A glutamate, set on a helix at the start of a long acidic stretch, marked the site studied on the large ribosomal subunit protein uL22 from a Poribacteria bacterium. The site spanned several helices and a neighbouring loop, and the binder was a nanobody of 118 residues. All structures and binding effects described here were computed, and would have to be confirmed by experiment.

Target sequence: MSARAVAKNAPLSAQKVRLVADLVRNKTVNEAVDLLHYNGNRASHIVGRLLKSAVANAEELDATEAWHEGADLDPDALFVKKIFVDEGVTMKRIRPRARGMAFRVLRRRCHITLEVDDR

Starting nanobody sequence: QVQLVESGGGLVQAGGSLRLSCVVSGSTFGVLRMGWYRQAPGKQRELVAAITSGGRTYYVDSVKGRFTISKDNAKKTVYLQMNSLKPEDTADYFCNLLRFDGGLRRVWGQGTQVTVSS

Predicted complex (target, then binder):
Amino acid sequence: MSARAVAKNAPLSAQKVRLVADLVRNKTVNEAVDLLHYNGNRASHIVGRLLKSAVANAEELDATEAWHEGADLDPDALFVKKIFVDEGVTMKRIRPRARGMAFRVLRRRCHITLEVDDR
Amino acid sequence: QVQLVESGGGLVQAGGSLRLSCVVSGSTFGVLRMGWYRQAPGKQRELVAAITSGGRTYYVDSVKGRFTISKDNAKKTVYLQMNSLKPEDTADYFCNLLRFDGGLRRVWGQGTQVTVSS
């Protein structure tokens, strides 16, 4: 059984988050933390918070004996088993520009799912 | 830097009781779980009991109904109440903490000896 966390309506395009998702997929939690810290952009901070949530959920399953039939959670073996990003609602925003002309600016959103497991 | 200091071990007769204490020195930020492990001479260290930051508890089958883990957040202390002690409970008891603060890490205490005489 794996543990998962979801960030809905993250204020980033799915493309930007997928770059970070690819960086951490199949990495141990501690490797992922280092990679996200080093990379340091807005997407990395969002994925980092999500990783923390998924780890907390794994620990809750471990405490209830739901984690792999009561086997103790190994912090060095826990890894990002799945991370994927879905497109969210895109917001359109009107910005005034020179000579009274206006144009649209897109505000993209996404949904991020992250799962951790030790097998 | 986080340190764990155990106390409360000693010699007790079978059927007796002891209460172990584990005091956290330093920040408790990011602590997910604290627990007690034990190691008898020549044996591997085993988990005895754990308590999550949210207050959920876990016990190994051999101590269920006899041992109770609890915490006092104001004192940054975790307790293990051990009742109906048996000679097979004789071991070094270690406090352990799992935290996620800049990484997922375990911290161990130095241990406190529990000896149960028959």
């Amino acid at each position: 059984m794996s543990a998962r966390a979801v960030a809905k309506n993250a204020p980033l395009s799915a493309q930007k988050v997928r770059l970070v998702a690819d960086l951490v997929r199949n990495k141990t939690v501690n490797e992922a933390v280092d990679l996200l810290h080093y990379n340091g952009n807005r997407a990395s901070h969002i994925v980092g918070r999500l990783l923390k949530s998924a780890v907390a959920n794994a620990e809750e399953l471990d405490a209830t004996e739901a984690w792999h039939e009561g086997a103790d959670l190994d912090p060095d073996a826990l890894f990002v088993k799945k991370i994927f990003v879905d497109e969210g609602v895109t917001m359109k925003r009107i910005r005034p520009r020179a000579r009274g002309m206006a144009f649209r600016v897109l505000r993209r959103r996404c949904h991020i799912t992250l799962e951790v497991d030790d097998r | 830097q986080v340190q764990l200091v155990e106390s409360g071990g000693g010699l007790v007769q079978a059927g007796g009781s002891l209460r172990l204490s584990c005091v956290v020195s330093g920040s408790t930020f990011g602590v997910l779980r604290m627990g007690w492990y034990r190691q008898a001479p020549g044996k591997q260290r085993e988990l005895v009991a754990a308590i999550t930051s949210g207050g959920r508890t876990y016990y190994v089958d051999s101590v269920k109904g006899r041992f109770t883990i609890s915490k006092d957040n104001a004192k940054k202390t975790v307790y293990l109440q051990m009742n109906s002690l048996k000679p097979e409970d004789t071991a070094d008891y270690f406090c352990n903490l799992l935290r996620f603060d800049g990484g997922l890490r375990r911290v161990w205490g130095q241990g406190t000896q529990v000896t149960v005489s028959s």

Residues were numbered sequentially along each chain, without an antibody numbering scheme. Each mutant carried one swap in the nanobody and was compared with the reference, the best design up to that point. The first reference was the starting nanobody, which could not be placed on the target with confidence.

The Y58K mutant, in CDR2, ranked higher than the starting nanobody and became the reference. The model now settled into a pose, with Lys58 lying against the target's Asp62, Ala63 and Glu65 and forming a salt bridge with Asp62. A flexible, positive side chain plausibly suited this acidic surface better than a neutral ring.

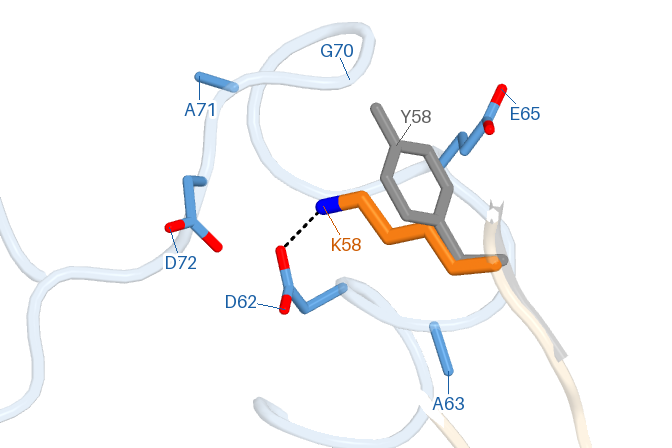
Y58K near the target's Asp62, Ala63 and Glu65, with the old side chain in gray, the new one in orange and target residues in blue. The close-ups each come from a single predicted structure, whose polar contacts are dashed; the text goes by what most predictions agree on, which may be fewer bonds.

R56Y, also in CDR2, was predicted to be deleterious and was discarded. Arg56 had rested on the target's Glu60 and Thr64, pairing its charge with Glu60. With tyrosine the pose became uncertain, suggesting that the charge or reach of arginine helped to position the loop.

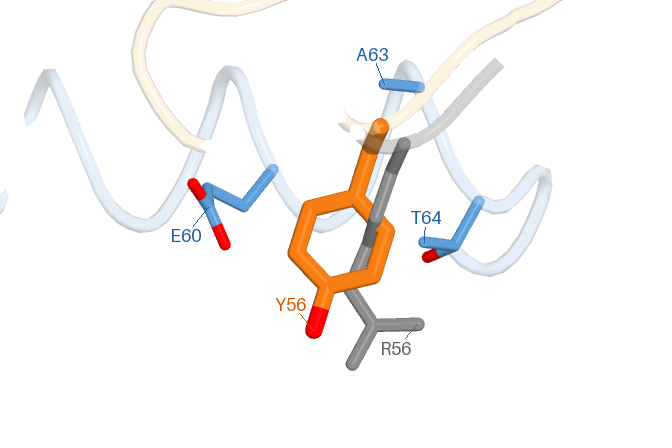
R56Y beside the target's Glu60, Ala63 and Thr64.

In CDR1, T28I left the ranking about where it stood and was not retained. Neither threonine nor isoleucine made a consistent contact with the target, so the added hydrophobic surface apparently had nothing to cover.

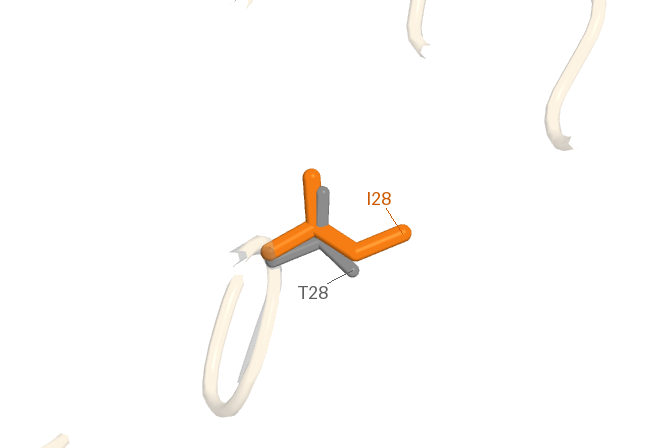
T28I, with no target residue close enough to be drawn.

The CDR1 mutant L32G underperformed in silico and was set aside. Leu32 had leaned on the target's Glu59, and without its side chain no reliable pose was found. Lost packing or a floppier loop could each have been responsible.

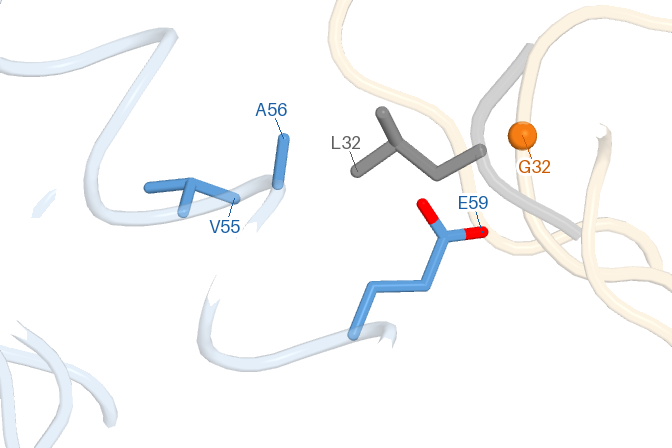
L32G alongside the target's Val55, Ala56 and Glu59.

L98R, in CDR3, was predicted to be beneficial and joined Y58K in the reference. Leucine had touched only the target's Pro75. Arginine packed against Glu59, Leu73 and Pro75, formed salt bridges with Glu59, Asp62 and Asp72, and hydrogen-bonded to the Leu73 backbone, so a polar group seemed better matched to this acidic hollow. Elsewhere, the nanobody's Arg106 gained a salt bridge with Asp76, while its Arg56 stopped packing against Glu60.

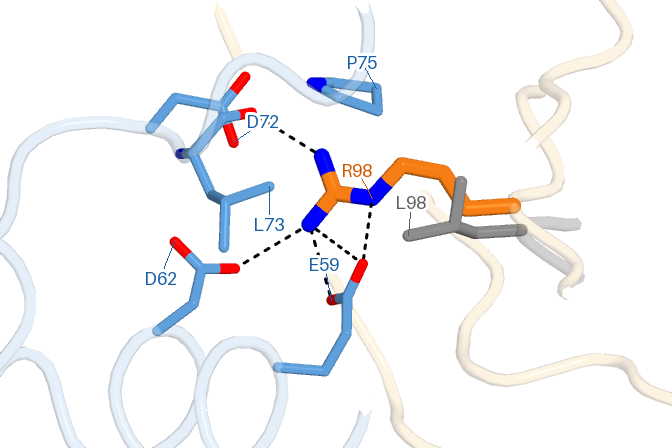
L98R among the target's Glu59, Asp62, Asp72, Leu73 and Pro75.

Further along CDR3, R106Q ranked far higher and was carried forward. Arg106 had formed salt bridges with the target's Asp74 and Asp76 and lain against Pro75. Glutamine kept only the proline contact, and the nanobody's Leu104 also parted from the target's Val29. These losses did not explain the gain, but they cautioned against assuming that every salt bridge helps.

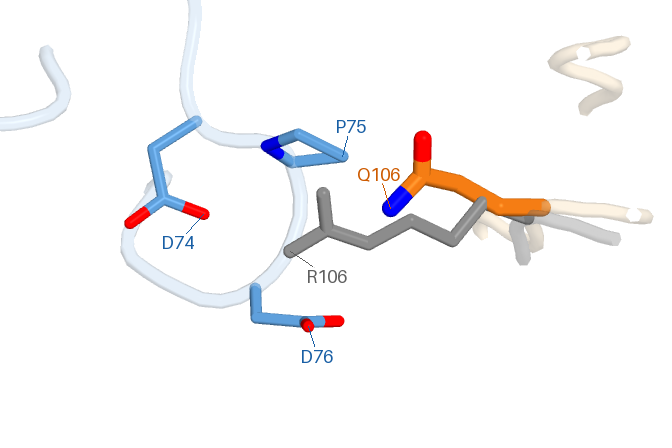
R106Q next to the target's Asp74, Pro75 and Asp76.

The R98H mutant outperformed the reference in silico and replaced it. Histidine gave up arginine's three salt bridges and its contacts with the target's Leu73, instead hydrogen-bonding to Glu59 and packing against Glu59 and Pro75. The nanobody's Arg33 lost its salt bridge with Glu59, but Leu32 reached Val55, Leu104 regained Val29, and the Gly54 backbone bonded to Glu60. A compact polar ring may have let the surrounding loops sit more snugly.

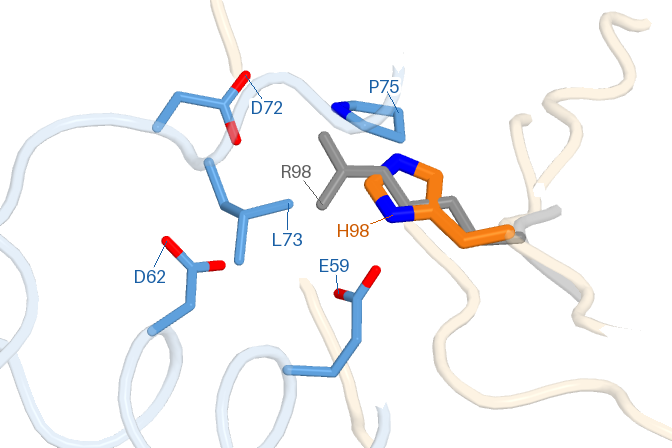
R98H amid the target's Glu59, Asp62, Asp72, Leu73 and Pro75.

F29Y, in CDR1, was predicted to be neutral, and the reference stood. The nanobody's Phe29 had only grazed the target's Lys52, to which the tyrosine formed a hydrogen bond. Such a peripheral bond probably offered little over bonding to water.

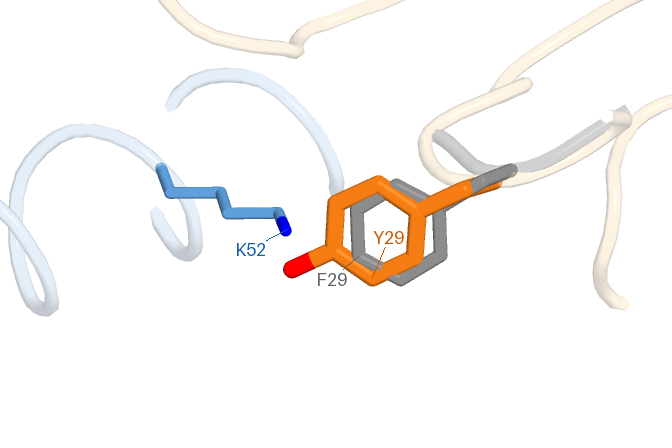
F29Y near the target's Lys52.

With L32I the design ranked lower, and leucine stayed. Leu32 by now covered the target's Val55, Ala56 and Glu59, whereas isoleucine reached only Glu59. The nanobody's Gly54 lost its bond to Glu60, and new packing by Arg33 on Glu59 and Lys58 on Glu65 did not compensate. Branching close to the backbone appeared to fit this helix less well.

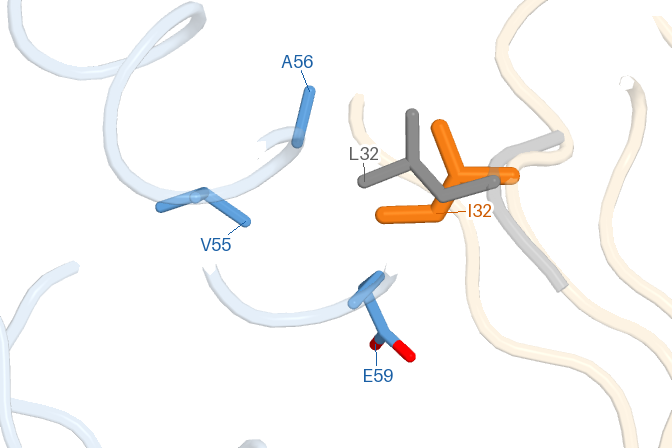
L32I facing the target's Val55, Ala56 and Glu59.

The CDR3 swap F100L was predicted to be strongly deleterious and was dropped. Phe100 had spread across the target's Val29, Val33, Lys52 and Val55, but leucine held only the last two. The nanobody's Leu104 also left Val29, and Lys58 lost a hydrogen bond to the Ala71 backbone while gaining contact with Glu65. The broad ring seemed necessary to span this largely hydrophobic patch.

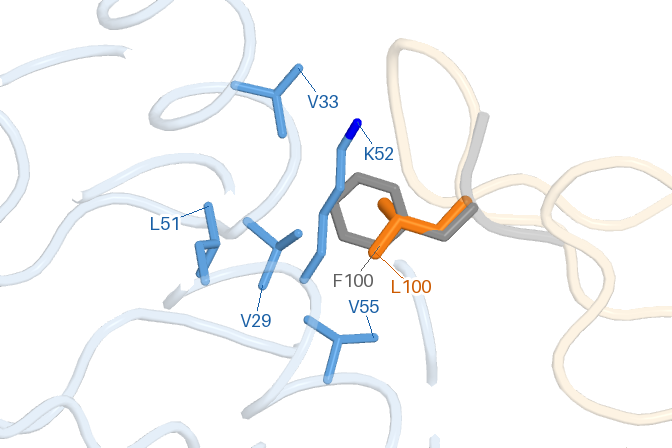
F100L against the target's Val29, Val33, Leu51, Lys52 and Val55.

F100I ranked below the reference and was not kept. Isoleucine likewise retained the target's Lys52 and Val55 without reaching Val29 or Val33, and the nanobody's Lys58 again lost its bond to Ala71. Hydrophobicity alone was evidently no substitute for the ring's size and shape.

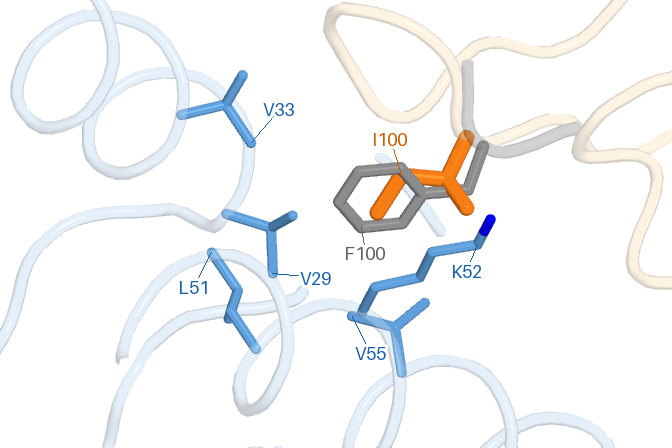
F100I beside the target's Val29, Val33, Leu51, Lys52 and Val55.

The L32V mutant underperformed by a wide margin in silico and was rejected. Valine kept the target's Glu59 but lost Val55 and Ala56, although the nanobody's Arg33 gained packing on Glu59 and Phe100 on Leu51. Branched like isoleucine and one carbon smaller, it presumably filled the space even less well.

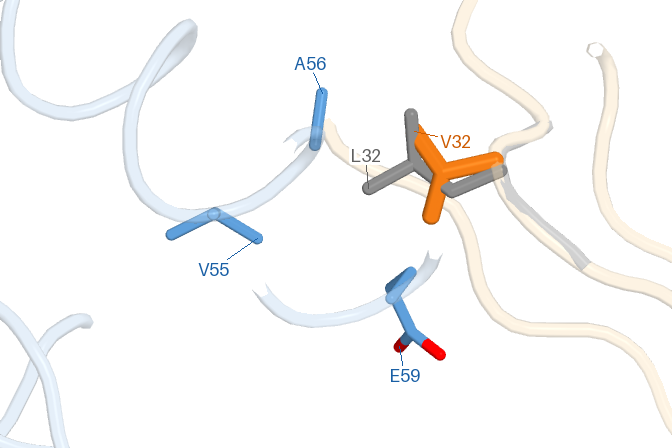
L32V opposite the target's Val55, Ala56 and Glu59.

L32W ranked far lower, leaving the reference unchanged. Tryptophan hydrogen-bonded to the target's Glu59 and packed against it and Leu73, abandoning Val55 and Ala56. In CDR2, Thr52 and Gly54 both lost their hold on Glu60, while Thr52 picked up Ala63 and Lys58 picked up Glu65. The indole was probably too bulky for leucine's place and disturbed the adjacent loop.

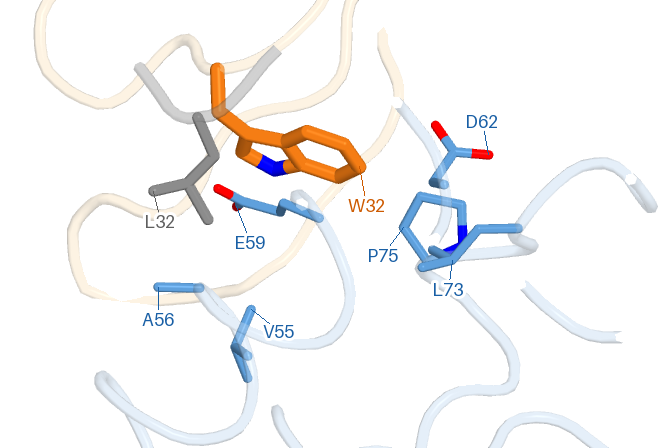
L32W with the target's Val55, Ala56, Glu59, Asp62, Leu73 and Pro75.

The reversion K58Y was predicted to be deleterious, so lysine remained. Lys58 had combined packing on the target's Asp62 and Ala63 with a salt bridge to Asp62 and hydrogen bonds to the backbones of Asp62 and Ala71. Tyrosine preserved only the Ala63 contact. The nanobody's Arg33 regained its bridge to Glu59 and Leu104 lost Val29, but the missing amine was the likeliest cause.

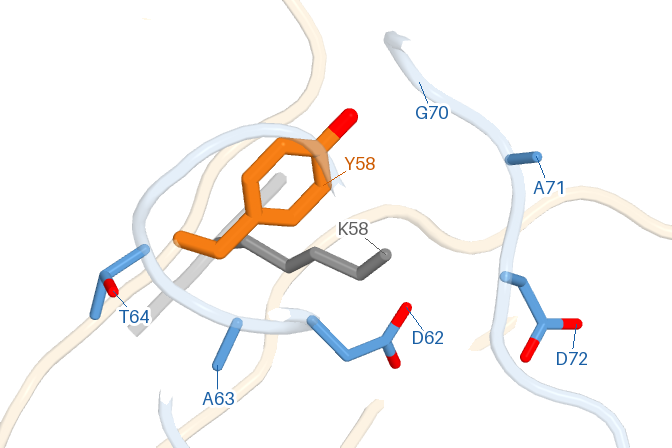
K58Y near the target's Asp62, Ala63, Ala71 and Asp72.

G103Q, in CDR3, ranked about level with the reference and was not adopted. Glycine had only brushed the target's Asn30 and Val33. Glutamine settled against Asn30 while the nanobody's Leu32 lost contact with Val55, small changes that may have cancelled out.

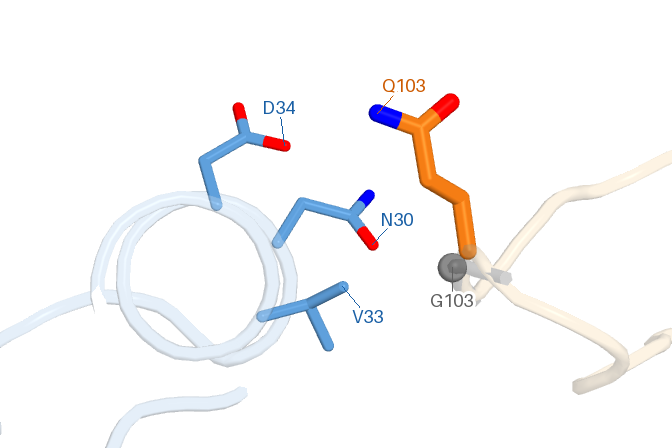
G103Q by the target's Asn30, Val33 and Asp34.

The K58I mutant underperformed severely in silico and was discarded. Isoleucine still lay against the target's Asp62 and Ala63, but could form neither the salt bridge nor the backbone hydrogen bonds. Together with the tyrosine result, this pointed to lysine's charged tip as its main contribution.

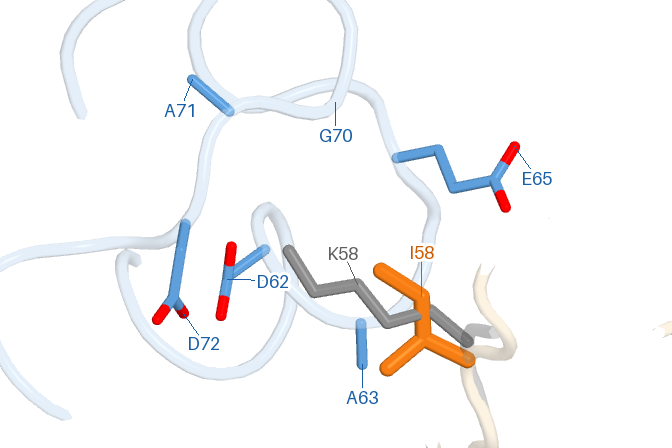
K58I close to the target's Asp62, Ala63, Ala71 and Asp72.

R33G, in CDR1, ranked far lower and was not retained. Arg33 had formed salt bridges with the target's Asp62 and Asp72, and with glycine the nanobody could no longer be placed confidently. The arginine probably anchored it between the acidic helix and loop, though added backbone flexibility may also have contributed.

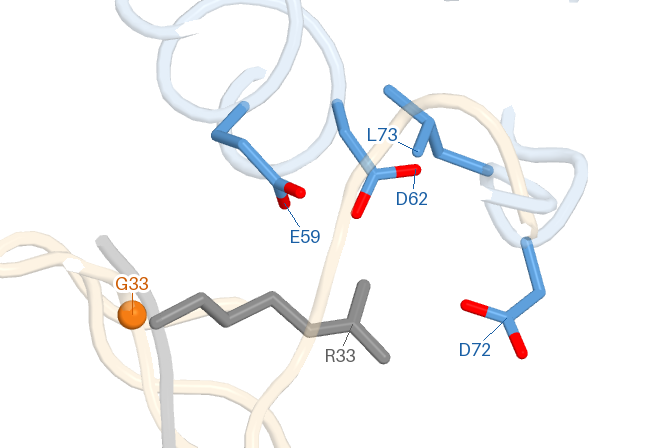
R33G laid onto the earlier design's pose, near the target's Glu59, Asp62, Asp72 and Leu73.

The best design overall thus carried Y58K, L98H and R106Q. It ranked far higher than the starting nanobody, and its interface was predicted with confidence.

Final nanobody sequence: QVQLVESGGGLVQAGGSLRLSCVVSGSTFGVLRMGWYRQAPGKQRELVAAITSGGRTKYVDSVKGRFTISKDNAKKTVYLQMNSLKPEDTADYFCNLHRFDGGLRQVWGQGTQVTVSS

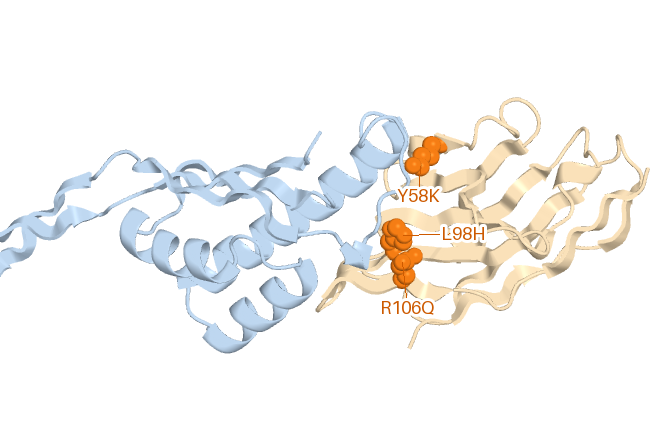
The final complex, with the target in pale blue, the nanobody in pale orange and side chains that differ from the start as orange spheres.

The predictions favored a binder that met the target's acidic centre with well-placed positive charges: Arg33 towards Asp62 and Asp72, Lys58 towards Asp62 and the nearby backbone, and probably Arg56 near Thr64. Beside these, they favored leucine at nanobody position 32 against Val55, Ala56 and Glu59, and phenylalanine at 100 across Val29, Val33, Lys52 and Val55. Around the target's Pro75, histidine at 98 and glutamine at 106 were preferred to arginine, despite forming no salt bridges.

Supporting contacts, never varied directly, came from the nanobody's Tyr37 and Leu47 on Asp72, Thr52 and Gly54 on Glu60, and Leu104 on Val29, Asn30, Val55, Pro75 and Leu78. The swaps tried at nanobody positions 28, 29 and 103 made little difference. The predictions argued against removing the charges at 33, 56 or 58, shrinking the ring at 100 to an aliphatic side chain, or placing a smaller, bulkier or β-branched residue at 32.